Scientist: What surface does our minibinder cover on Nuclear receptor 2C2-associated protein from Mytilus?

The target sequence is: MRKITNKNSKIRVSSVLNRDTKQFGKKYLVDEEDDTCWNSDQGSPQWIAVEFDEEELITEIRIKFQGGFAGRECWAERLDTSEKIIEFYPDDVNSLQSFKLDKPHHVKKIKVIFNNSTDFFGRITIYQFDILGEG

The starting binder is: MRKKVRKALKIFEKGAKDPNYNVEGAIKILEDLIKNKEKYGKTKFGKWFFRQETSFKDYIEEYRNSPNDVEFQKLLLIDMAKVLRHLLEQ

Predicted complex (target, then binder):
Amino acid sequence: MRKITNKNSKIRVSSVLNRDTKQFGKKYLVDEEDDTCWNSDQGSPQWIAVEFDEEELITEIRIKFQGGFAGRECWAERLDTSEKIIEFYPDDVNSLQSFKLDKPHHVKKIKVIFNNSTDFFGRITIYQFDILGEG
Amino acid sequence: MRKKVRKALKIFEKGAKDPNYNVEGAIKILEDLIKNKEKYGKTKFGKWFFRQETSFKDYIEEYRNSPNDVEFQKLLLIDMAKVLRHLLEQ
Repeated sequence: MRKITNKNSKIRVSSVLNRDTKQFGKKYLVDEEDDTCWNSDQGSPQWIAVEFDEEELITEIRIKFQGGFAGRECWAERLDTSEKIIEFYPDDVNSLQSFKLDKPHHVKKIKVIFNNSTDFFGRITIYQFDILGEG
Repeated sequence: MRKKVRKALKIFEKGAKDPNYNVEGAIKILEDLIKNKEKYGKTKFGKWFFRQETSFKDYIEEYRNSPNDVEFQKLLLIDMAKVLRHLLEQ
């Protein structure tokens, strides 16, 4: 099992707080710094989309939220088919959380949806976003 | 800075349980921290706090704009306390 996402991953996000990509942009999801983050704008849902260079066999998603700005009712789906591959319900905590798929899935394009947030305004803050798989 | 945040947290927690408890002291603590971002923003804790500056401003604005909506104000106080608690636990 290895981390598939890295600083060169092709990532899109639903929004960035105040459109300030310099401070809160998508690059902070995968930069391996513990004090930088993606911060979404207000509203629900929020999402992250990742396109791999080649189809990958993914097994696990790991997310480090800022407590108070965590996803509540979340899922990941294949972007091309909209097939849900995992539904998950994070704890509202600061620690890195692991969400293991029930079986490996072959995916080239994945969308992770945070349908709502523990924040009243719907904002999501993520310090680290990893997709793990087999190589 | 942590002591100030802890004081604000305790006030918001009391206000969330008692609608007659005056939480203005906690709001002023947050506003003072935001006003003095240059002083407080260089530490790791300060950086975590200020990443949520917009959310704190929005919570405060909505709280002040809803003086007659006790249930809505309670939800805002719960959220402000929750965010501060998580920051202190980081």

Colleague: Mostly loops, where target F69, F120 and F121 lie among charged residues such as D34, D92, D119 and R123. The binder faces them with helices 4 and 5. All structures and outcomes here are computed, not measured.

Scientist: Binder L75, in helix 5, has no lasting target contact. Does L75->R improve the fit?

Colleague: Yes, predicted binding improves greatly. The arginine lies against target F120, probably because it reaches farther and its charged tip suits an aromatic ring. This becomes the parent sequence, on which further edits are made.

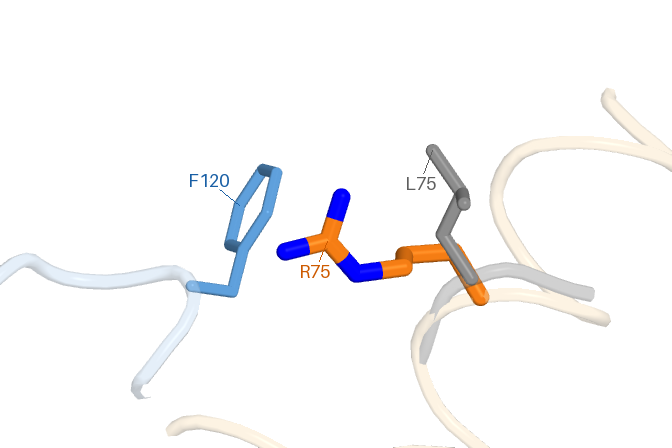
L75->R beside target F120, with the old side chain gray, the new orange and the target blue. Dashes in these pictures mark polar contacts in a single prediction; the discussion ignores those that don't recur across predictions.

Scientist: Binder D58 touches target F121 and pairs with R123, while binder H86 meets target G67, D92 and N94. Do D58->E and H86->D leave affinity intact?

Colleague: No, predicted affinity drops sharply. E58 keeps the salt bridge but leaves target F121, and D86 puts negative charge near target D92. Repulsion may contribute, though neither edit is isolated.

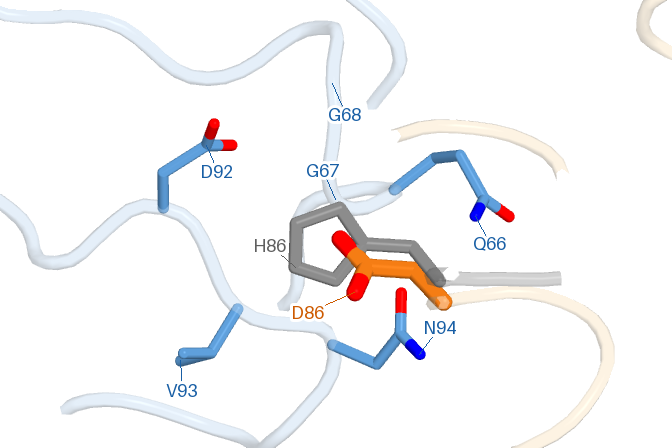
H86->D near target G67, D92 and N94.

Scientist: In helix 4, R51 touches target F24 and C37 and hydrogen-bonds to D35 and N39. Would R51->A make the binder better?

Colleague: Probably, yes; predicted binding improves, and this becomes the parent sequence. Only the backbone bond to target N39 remains, so accommodating arginine may cost more than its contacts repay.

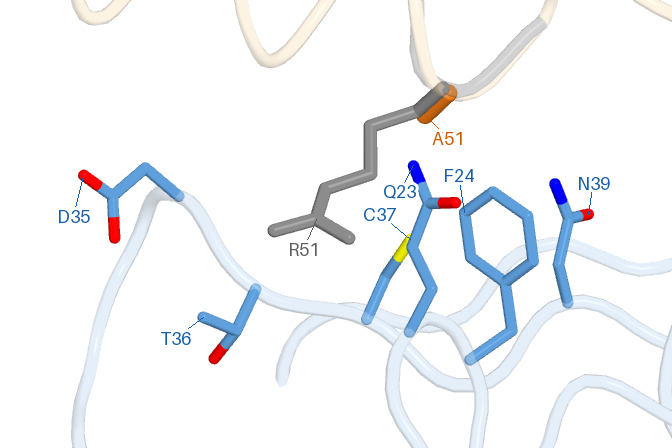
R51->A near target F24, D35, C37 and N39.

Scientist: Binder K37, in helix 3, grazes target Q23, and binder L87 grazes target Q66. Would adopting K37->N with L87->Y improve our hit?

Colleague: No, a large predicted setback. Neither new residue holds a target contact, and binder W48, S55 and Y59 lose hydrogen bonds, perhaps because helix 4 shifts.

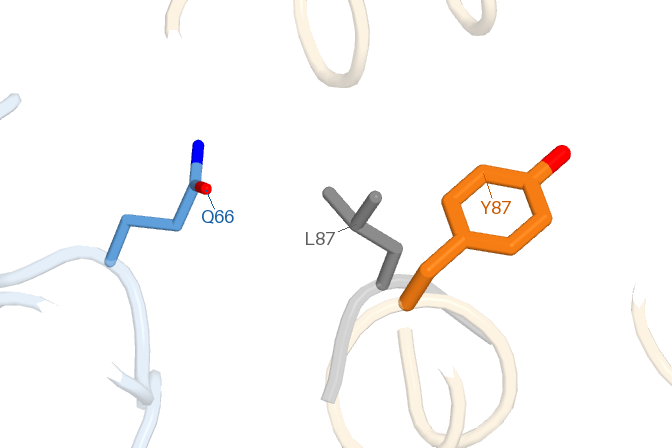
L87->Y beside target Q66.

Scientist: S55, in helix 4, rests against target F69 and hydrogen-bonds to R123. How would binding shift with S55->D?

Colleague: It is predicted to weaken greatly, with no reliable bound arrangement. Despite the nearby arginine, a larger, charged group may be hard to bury beside target F69.

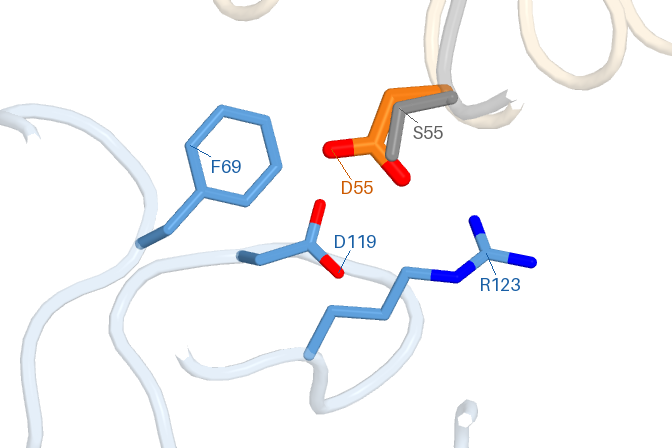
S55->D laid onto the parent's pose, near target F69, D119 and R123.

Scientist: Binder W48 touches target D35 and Y127 and bonds to D34's backbone. How does W48->H fare against the parent sequence?

Colleague: About equally in the predictions, so the parent stays. Histidine still touches target D35 and Y127, and a hydrogen bond to Y127 may replace the lost one.

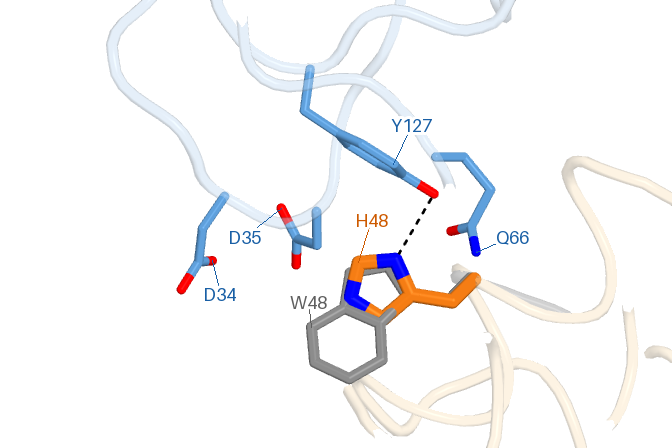
W48->H near target D34, D35 and Y127.

Scientist: One helical turn away, binder Q52 touches target F69 and hydrogen-bonds to T125. Does Q52->Y, together with W48->S, improve complementarity?

Colleague: No, predicted binding worsens greatly, and the binder's placement becomes uncertain. Serine may leave target Y127 uncovered, or tyrosine may crowd the interface.

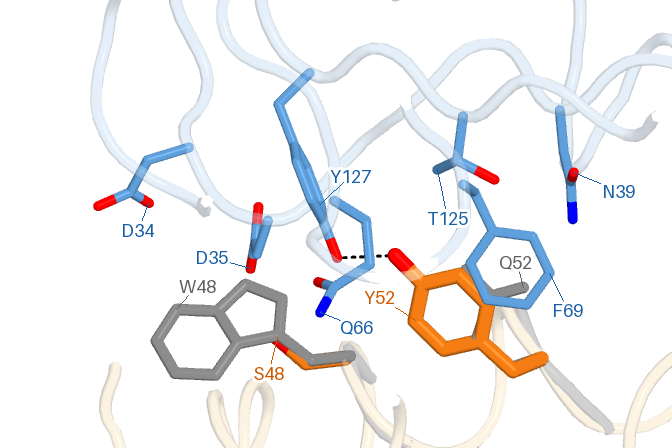
Q52->Y and W48->S near target F69, T125 and Y127.

Scientist: Binder loop residue P19 has no stable target contact, whereas H86 bonds to target D92's backbone. Do P19->G and H86->N preserve affinity?

Colleague: Yes, predicted affinity holds, and the parent stays. N86 loses that bond but still meets target G67 and N94, suggesting a neutral polar residue suffices.

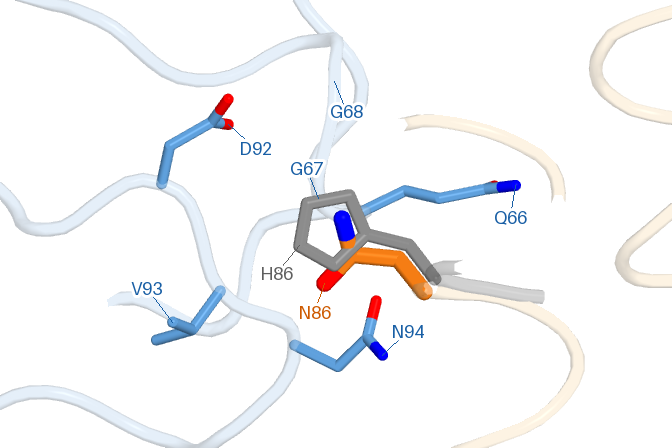
H86->N near target G67, D92 and N94.

Scientist: V83, in helix 5, leans on target F69. Would V83->M make a better binder?

Colleague: Probably not; predicted binding looks unchanged. Methionine covers the same ring, so either hydrophobic side chain seems adequate.

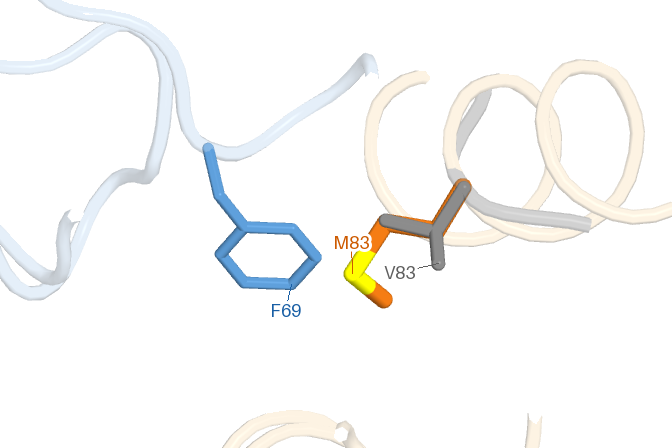
V83->M beside target F69.

Scientist: Binder L76 has no persistent target contact in this parent. Would switching to L76->I help?

Colleague: No, a lateral change is predicted. Isoleucine also stays clear of the target, which probably explains it.

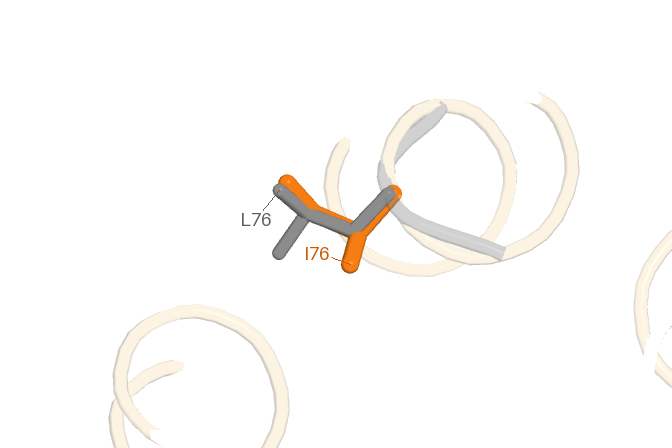
L76->I, with no target residue close enough to draw.

Scientist: Binder D79 just brushes target F120, and the binder's terminal Q90 meets target Q66, N94 and Y127. How would binding respond to D79->H with Q90->K?

Colleague: It is predicted to strengthen, and both edits enter the parent sequence. H79 nestles against target G68, D119 and F120, hydrogen-bonding to D119. K90 retains target Q66 and N94. Replacing an acid near target D119 plausibly helps, but the edits' contributions cannot be separated.

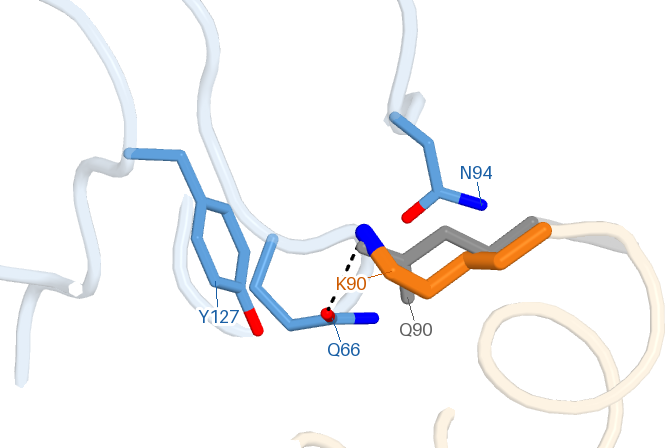
Q90->K near target Q66, N94 and Y127.

Scientist: E89, ending helix 5, skims target N94. How does the E89->W design compare?

Colleague: It is predicted to fare about equally. Tryptophan finds no lasting partner, so its bulk seems unused. Binder H79 loses its bond to target D119 without evident cost.

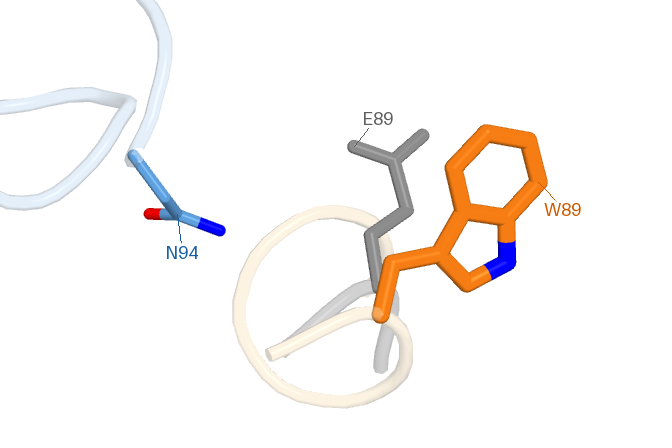
E89->W beside target N94.

Scientist: Binder T54 touches target L17 and bonds to N18, while binder D58 pairs with target R123. Do T54->H and D58->V improve the fit?

Colleague: No, predicted binding is unchanged. Both polar links go, but contacts with target L17 and F121 persist. Binder Q52 now bonds to target R123, possibly compensating.

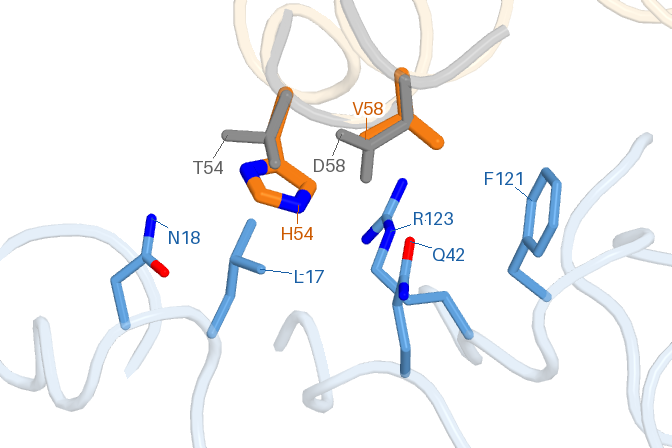
T54->H and D58->V near target L17, N18, F121 and R123.

Scientist: Back at binder E89, on the fringe of target N94, does E89->R leave affinity intact?

Colleague: Yes, as modelled. Arginine also only grazes that residue, suggesting charge matters little here.

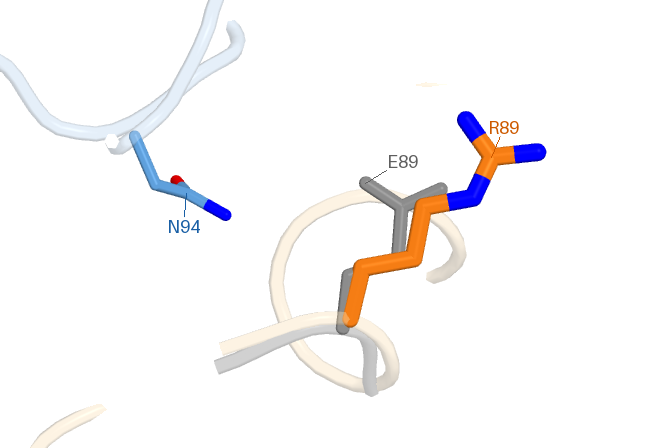
E89->R beside target N94.

Scientist: Binder W48 meets target D34 and Y127, and binder L76 now touches target F120. Would W48->L with L76->I be better?

Colleague: Probably not; the prediction looks unchanged. L48 loses the hydrogen bond but covers target D35 and Y127, which may suffice. I76 eases away from target F120.

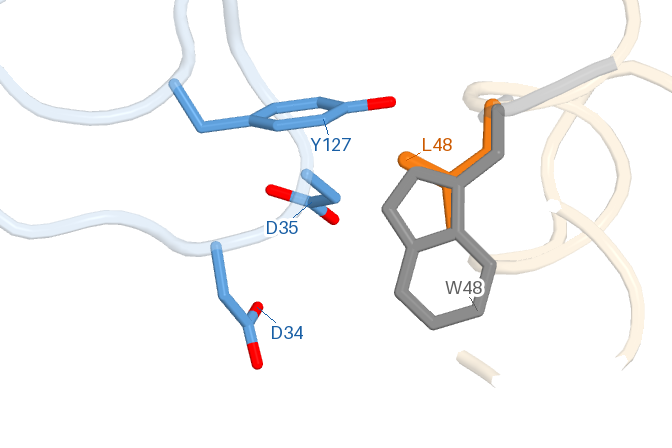
W48->L near target D34, D35 and Y127.

Scientist: Binder A51 offers only its backbone bond to target N39. Would trading the parent for the A51->L design improve our hit?

Colleague: No, it is predicted to be a sideways move. Leucine keeps that bond and adds contact with target C37 and Y127. Some bulk fits, so arginine's drawback may be its charge or length.

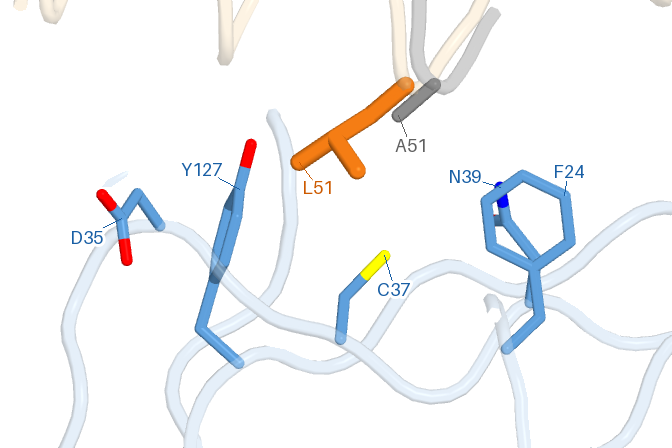
A51->L near target C37, N39 and Y127.

Scientist: How would binding shift with W48->V, replacing the tryptophan that bonds to target D34 and covers Y127?

Colleague: It is expected not to shift. Valine loses the bond but touches target D35 and Y127, again suggesting that modest coverage is enough.

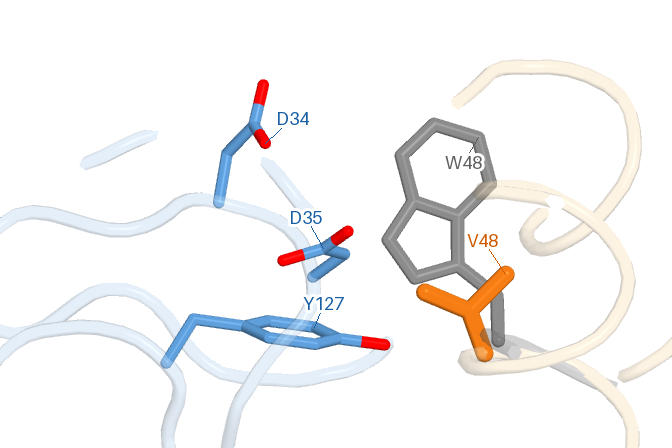
W48->V near target D34, D35 and Y127.

Scientist: Which design comes out best overall?

Colleague: The one carrying L75->R, R51->A, D79->H and Q90->K, predicted to bind far better than the start.

Its sequence is: MRKKVRKALKIFEKGAKDPNYNVEGAIKILEDLIKNKEKYGKTKFGKWFFAQETSFKDYIEEYRNSPNDVEFQKRLLIHMAKVLRHLLEK

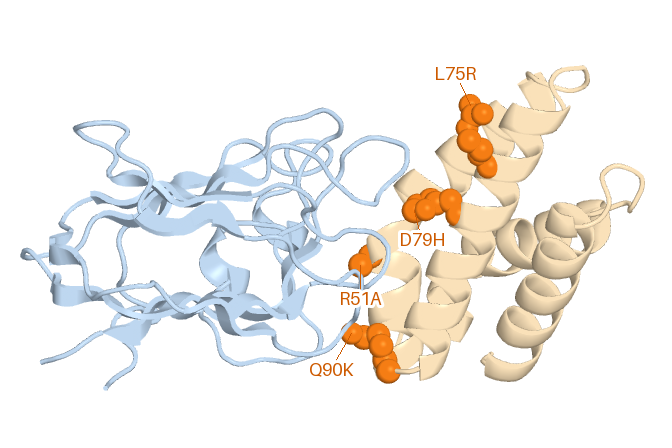
The final complex, with the target pale blue, the binder pale orange and changed side chains as orange spheres.

Scientist: What does this target want from a binder?

Colleague: The predictions favor covering its aromatic residues. Binder Q52, S55 and V83 surround target F69, while binder D58, Y59, E62, F72, R75, L76 and H79 cover target F120 and F121. The clearest preferences are for arginine at binder position 75, small, neutral serine at 55, and alanine or leucine over arginine at 51. Histidine at 79 and lysine at 90 are favored as a pair. Position 48 accepts varied side chains that reach target Y127, 83 takes valine or methionine, 86 takes histidine or asparagine, and 89 is permissive.

The predictions argue against aspartate at binder position 55. Aspartate at 86, tyrosine at 52 or 87, and serine at 48 also deserve caution, though each appears only alongside another edit that may share the blame.